A tryptophan set in a loop between helices is the most distinctive residue of the site studied on this PE domain-containing protein from Actinoplanes. Beside it runs a largely nonpolar helical surface, which a 74-residue minibinder covered with two helices. The structures and outcomes described here were all computed, and none was measured in a laboratory.

Target sequence: MTGFTVDPERLSASGAALQSVASRLSSELASFQSELAGFGAPWGSDDIGSLIGAAHGEVSSWAFECYQDALDEMASAGADVVDISAQYTEVDENVSRRFRGLLTKLGD

Starting binder sequence: MKEEKKEKIKKEMAQILKLYQKMIITMEKAKKELKEESGEDDKEVVEIIKSMIEFMKAQKPFPLYLFAIYLKSL

Predicted complex (target, then binder):
Amino acid sequence: MTGFTVDPERLSASGAALQSVASRLSSELASFQSELAGFGAPWGSDDIGSLIGAAHGEVSSWAFECYQDALDEMASAGADVVDISAQYTEVDENVSRRFRGLLTKLGD
Amino acid sequence: MKEEKKEKIKKEMAQILKLYQKMIITMEKAKKELKEESGEDDKEVVEIIKSMIEFMKAQKPFPLYLFAIYLKSL
């Protein structure tokens, strides 16, 4: 089965798409955080409301860190794919240069 | 009075839940776009977004529970 072939341009485009999605979701998440913060403290400021607000704040802050960490991983994966496609391009150029050098030696 | 405050809190709660639902839909749309663009080569990235969606879905009922506790305390 010879169904897999590396296409550096398609691989690079896939990596760029991952980086683009990570960037867009990061922006959407920041907008979500800002809109959520805009409601202030709907739980109120009495003793019970303050305890509820503190619990929500702690869970929410931890959740946003987890989301950002996941998006950073996605961006890193996208960058790695772009780097891999560039390495394939370098190998192709190196092979071409060696072949051209061989032709020069034979032409004399 | 207290009944007016409860109605305001319920209204704000409904708006907050809509924000969570909108964010979940945004993440599901991004996941679908990546599946169409990437094919099998990006299975791990699709799993990352899937985990984010599952976490957001688990997070969504949390403000409901906190609001219910607060409303009972009034």

Each trial made replacements in the best binder so far, called the template. Replaced residues belong to the binder, and their contact partners to the target.

The first trial made E12Y, at a first-helix glutamate that touched only P42. When it was introduced, predicted binding improved greatly, and the variant became the template. The tyrosine reached L36, F39, P42 and W43 and hydrogen-bonded to H56, while binder K5 gained a salt bridge with D46. A ring probably suited this nonpolar patch better than a charge in that design.

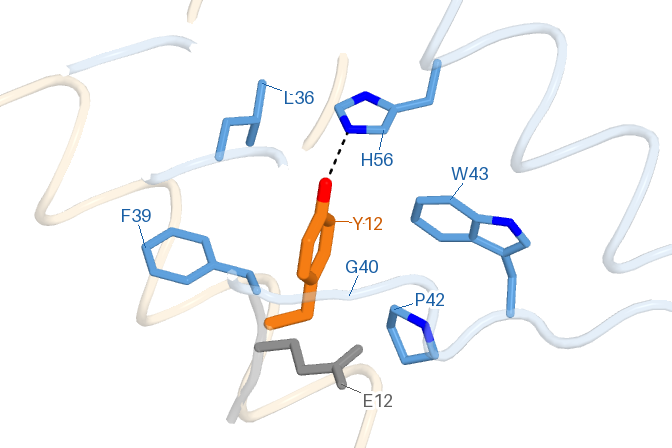
E12Y beside target F39, P42, W43 and H56, with the old binder laid onto the new pose, the old side chain gray, the new one orange and the target blue. In every panel, a dashed line is a polar contact in that particular model; the text follows the consensus of the predictions, so the two can differ.

The second trial paired F62D with Y70M in the second helix. F62 had rested on V59, while Y70 lay against W43, I48, G49 and I52 and hydrogen-bonded to the W43 backbone. Owing to the pair, the modelled complex weakened sharply, and both were discarded. No reliable pose emerged. A charge beside valine or the loss of the tyrosine hydroxyl could have been responsible.

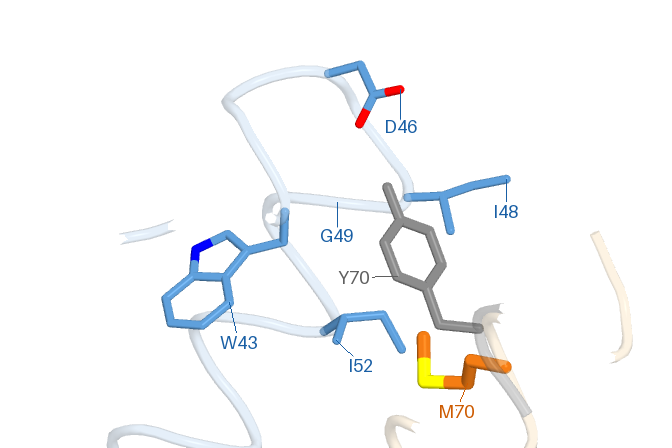
Y70M, laid onto the earlier pose, near target W43, I48 and I52.

Binding was next evaluated for T26S, at a threonine lying against E28. The replacement was predicted to help and was kept. Serine hydrogen-bonded to E28, perhaps because its hydroxyl could turn more freely without the neighboring methyl group.

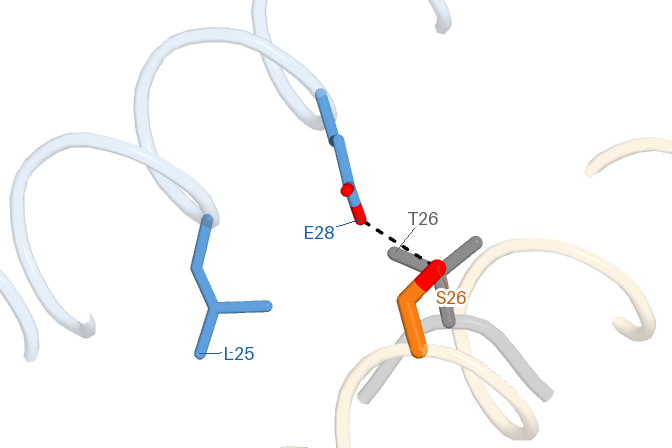
T26S with target L25 and E28.

The fourth trial combined A30G, at an alanine touching L25, with D41I, at an aspartate with no lasting target contact. Against the template, the pair likely won on binding and was carried forward. Glycine only grazed V21 and R24, and isoleucine found no steady partner, so the contacts did not explain the gain.

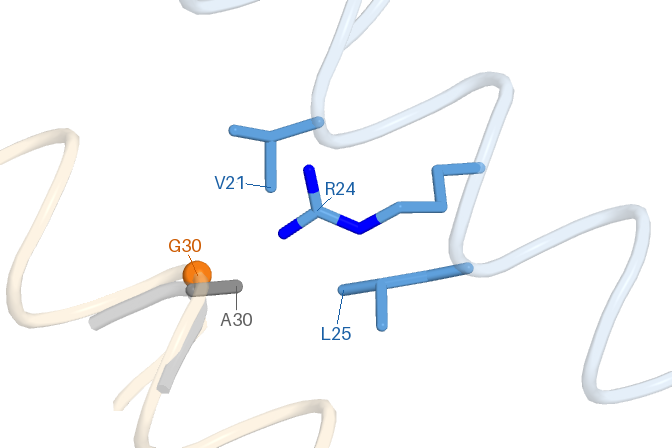
A30G with target V21, R24 and L25.

The fifth trial made M23W, where methionine lay among L25, E28, L29 and F32. Were the binder to take it on, the predicted result would be a large loss of binding, so it was dropped. Tryptophan kept those partners and added L71, but binder F55 and Q59 lost A63. The bulky ring may have displaced the second helix.

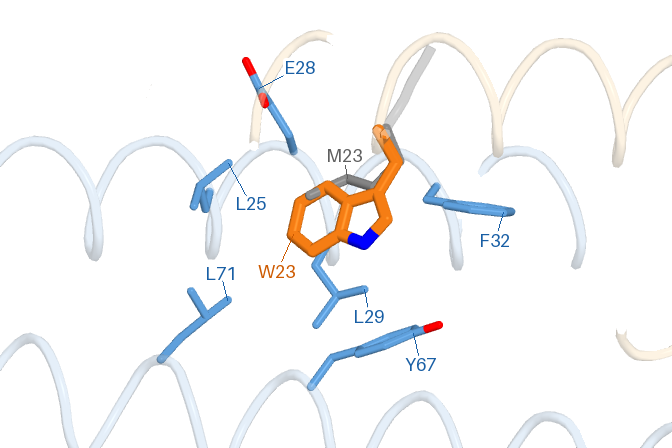
M23W among target L25, E28, L29, F32 and L71.

The sixth trial joined M23W to E33D and Y70R, altering the salt bridge to R24 and the tyrosine beside W43 as well. When these were introduced, predicted binding fell steeply, and the template stood. The complex could not be placed with confidence. Tryptophan alone had already been costly, so little could be inferred about its companions.

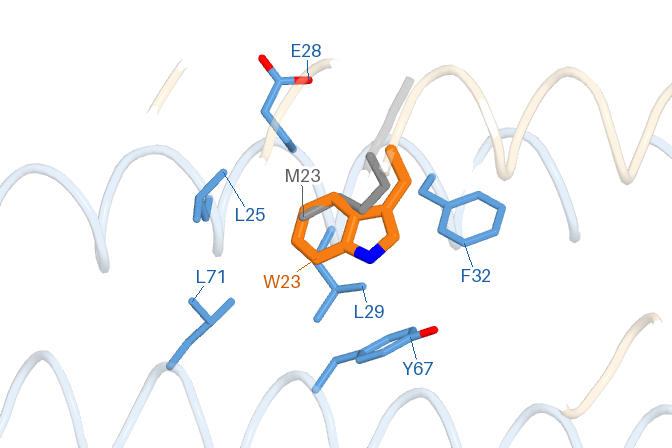
M23W with target L25, F32, Y67 and L71.

The seventh trial made K8M, Y20V and G30Y. K8 had brushed P42, Y20 had leaned on F32, and G30 had skimmed V21 and R24. Owing to these replacements, the computed complex weakened greatly, and none was retained. Without a dependable pose the cause stayed uncertain, although tyrosine may have been too large for the space at position 30.

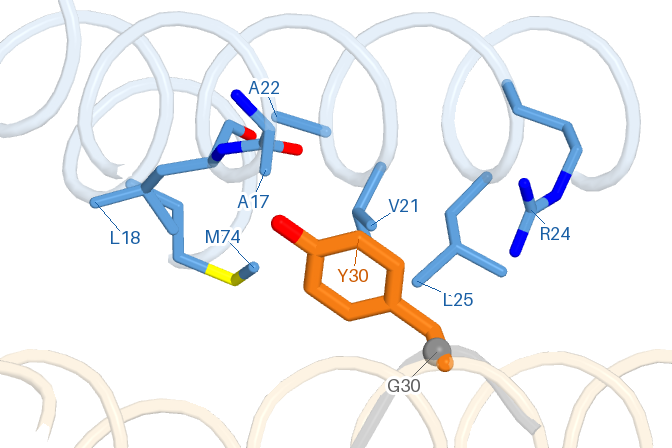
G30Y, laid onto the earlier pose, near target V21, R24 and L25.

The eighth trial brought together E37N, P63T and Y70R. E37 had touched A17 and made a backbone hydrogen bond with S14, P63 had grazed H56, and Y70 still adjoined W43. On evaluation, the set helped predicted binding and entered the template. Asparagine preserved the old contacts, and threonine hydrogen-bonded to H56, as now did binder Y20. Arginine kept the bond to the W43 backbone and added a salt bridge with D46, its long stem lying against W43 and I52. These polar pairings plausibly contributed, though no replacement was isolated.

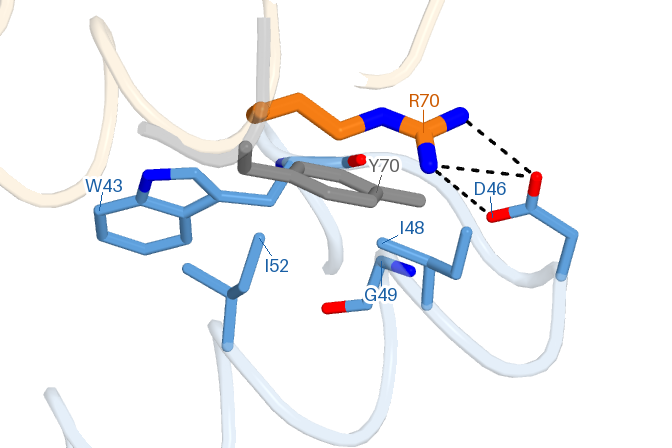
Y70R with target W43, D46 and I52.

The ninth trial returned to M23W alone, the methionine now touching E28, L29 and F32. Against this template, it likely lost on binding and was set aside. The ring added L25 and Y67, but binder M27 and Q59 lost their packing against Y67, again suggesting crowding.

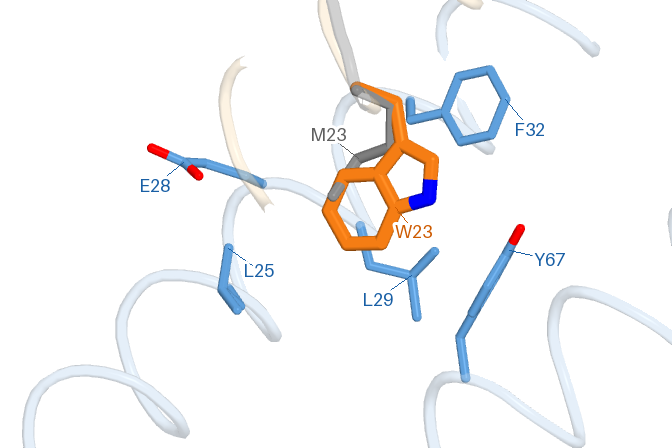
M23W with target L25, F32 and Y67.

The tenth trial made L19I, L66F and F67H. L19 had contacted F32, E35 and L36, L66 had met W43, I52 and H56, and F67 had rested on W43. Adopting them would, by prediction, reduce binding, and the template was unchanged. Phenylalanine added A55 and histidine hydrogen-bonded to W43, but isoleucine no longer reached L36. The new contacts may not have offset a poorer nonpolar fit.

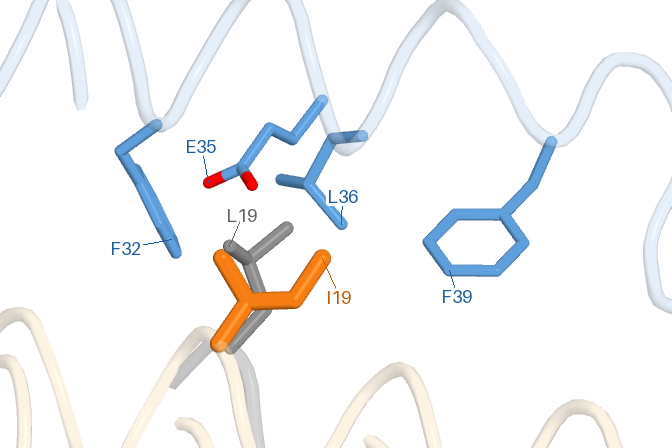
L19I with target F32, E35 and L36.

The eleventh trial combined M23W with D42G and M56A. M23 still faced E28, L29 and F32, D42 had no regular partner, and M56 lay against F32 and Y67. When all three were introduced, predicted binding improved, and they were carried forward. Tryptophan spanned L25, E28, L29, F32 and Y67, alanine retained only the backbone hydrogen bond to Y67, and glycine brushed L18. Since M56 had occupied the same aromatic pair, shortening it probably made room for the ring, although a contribution from D42G could not be excluded.

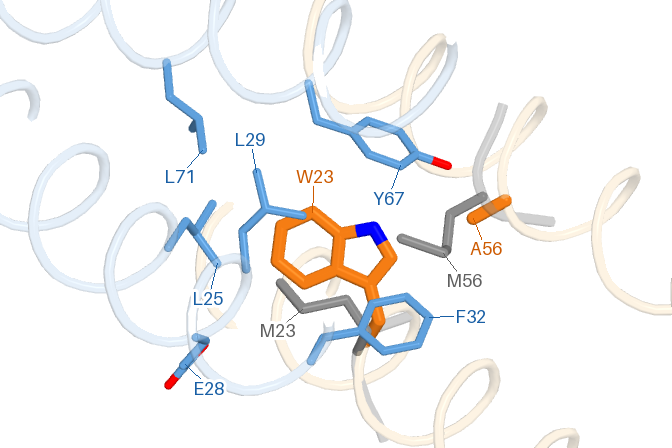
M23W and M56A with target L29, F32 and Y67.

The twelfth trial made L19F, I49N and L66M, at a leucine on F32, E35 and L36, an isoleucine on M74, and a leucine on W43, I52 and H56. Owing to this set, the modelled complex became much weaker, and it was rejected. Phenylalanine held only F32, asparagine scarcely reached M74, and methionine left W43 while gaining A55. Poorer packing at several places was the likely cause.

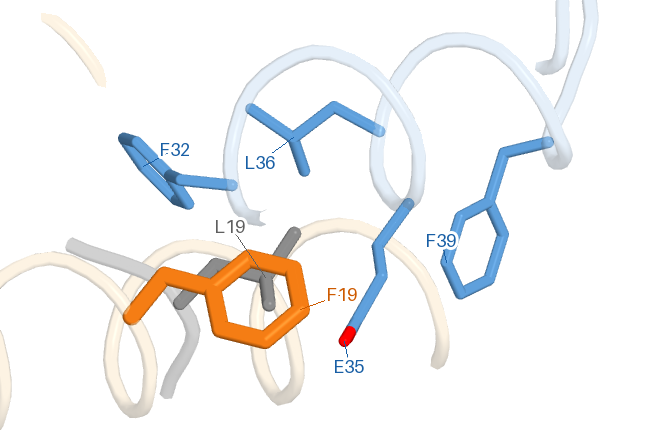
L19F with target F32, E35 and L36.

Binding was then evaluated for Y12D, where tyrosine by now touched only F39 and P42. The replacement neither helped nor hurt in the prediction, and tyrosine stayed. Aspartate kept both partners. The ring had already lost its wider contacts, which may explain why it now mattered less.

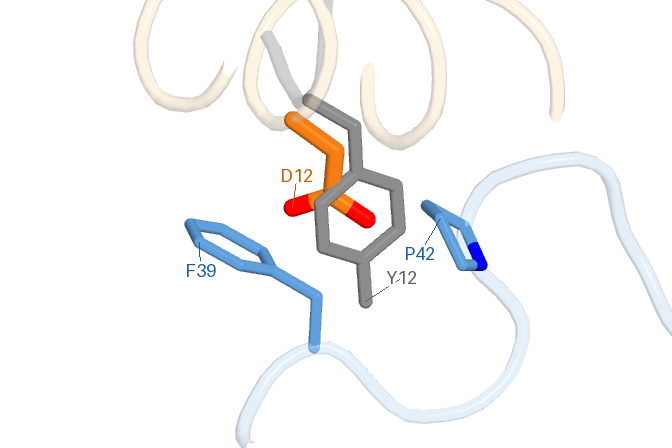
Y12D with target F39 and P42.

The fourteenth trial made F67L, at the phenylalanine resting on W43. Against the template, it likely lost on binding and was not kept. Leucine touched P42 instead, and the bonds from binder K5 to D46 and binder Y20 to H56 disappeared. Contact between the aromatic rings may have steadied this end of the interface.

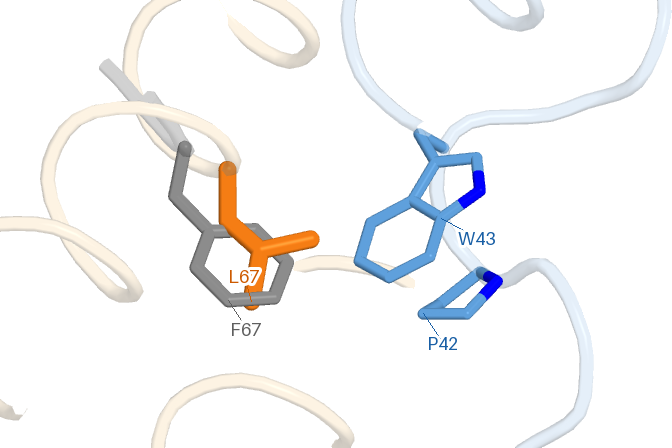
F67L with target P42 and W43.

The fifteenth trial made G42L, at a glycine just within reach of L18. Were the binder to take it on, no real change in binding would be expected, so glycine remained. Leucine met S14 and L18, while binder I41 exchanged V81 for R10, perhaps cancelling any benefit.

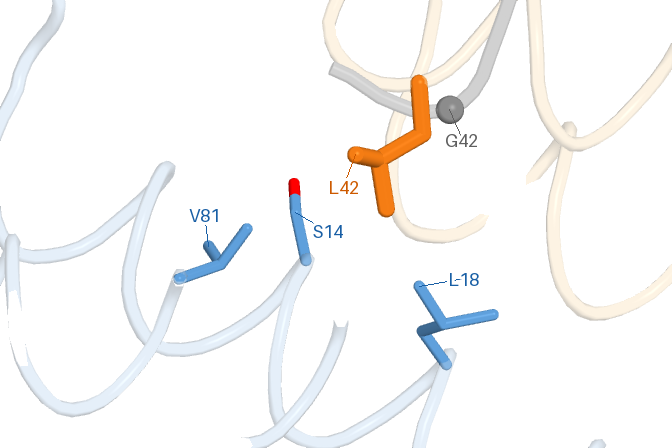
G42L with target S14, L18 and V81.

The sixteenth trial made Y12A, F55L and Q59E. Y12 had touched F39 and P42, F55 had covered W62, A63 and Y67, and Q59 had hydrogen-bonded to Y67. When they were introduced, predicted binding was essentially unchanged, and the template was retained. Alanine kept P42, leucine kept the phenylalanine's partners, and glutamate preserved the hydrogen bond, which probably accounted for the tolerance.

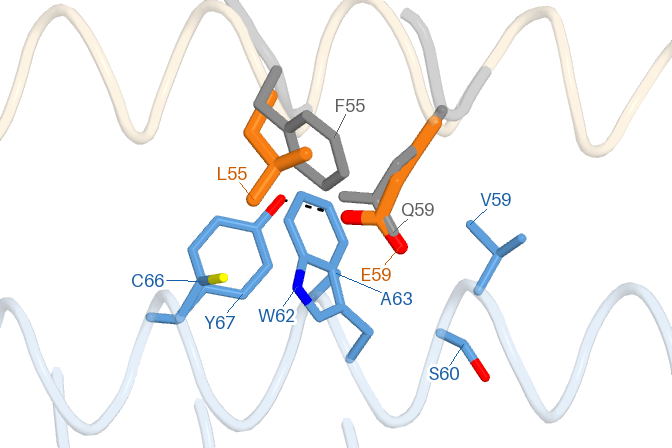
F55L and Q59E with target W62, A63 and Y67.

The best design was therefore that of the eleventh trial, carrying E12Y, M23W, T26S, A30G, E37N, D41I, D42G, M56A, P63T and Y70R. Its interface was modelled with confidence, and its predicted binding far exceeded that of the starting binder.

Final binder sequence: MKEEKKEKIKKYMAQILKLYQKWIISMEKGKKELKENSGEIGKEVVEIIKSMIEFAKAQKPFTLYLFAIRLKSL

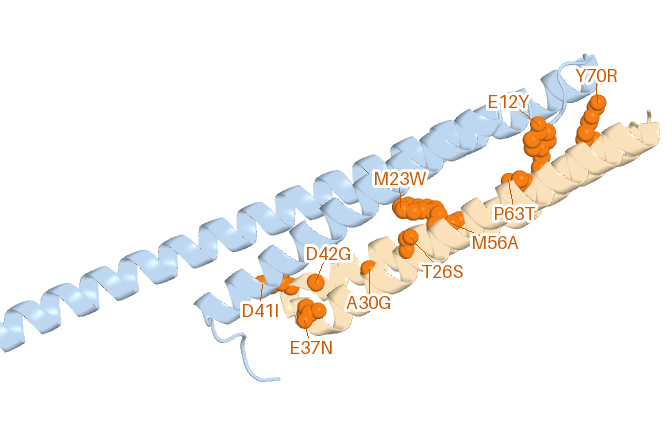
The final complex, with the target pale blue, the binder pale orange and side chains that differ from the start as orange spheres.

Overall, the predictions favored a closely fitted nonpolar core with polar pairings around it. At target W43, they favored phenylalanine at binder position 67, with leucine at 66 and an arginine at 70 that also reached D46. At target F32 and Y67, they favored tryptophan at 23 only in a design with alanine at 56. Binder L19 and I49 appeared suited to target L36 and M74, though they were varied only in groups. Small hydroxyl side chains at 26 and 63 paired with target E28 and H56, and binder E33 with R24. Tyrosine at 12 helped early, but that position later tolerated smaller residues, and 42, 55 and 59 also accepted the changes tried. The predictions disfavored adding bulk without making room, giving up the aromatic contact with W43, and, less certainly, placing polar side chains against target V59 or M74.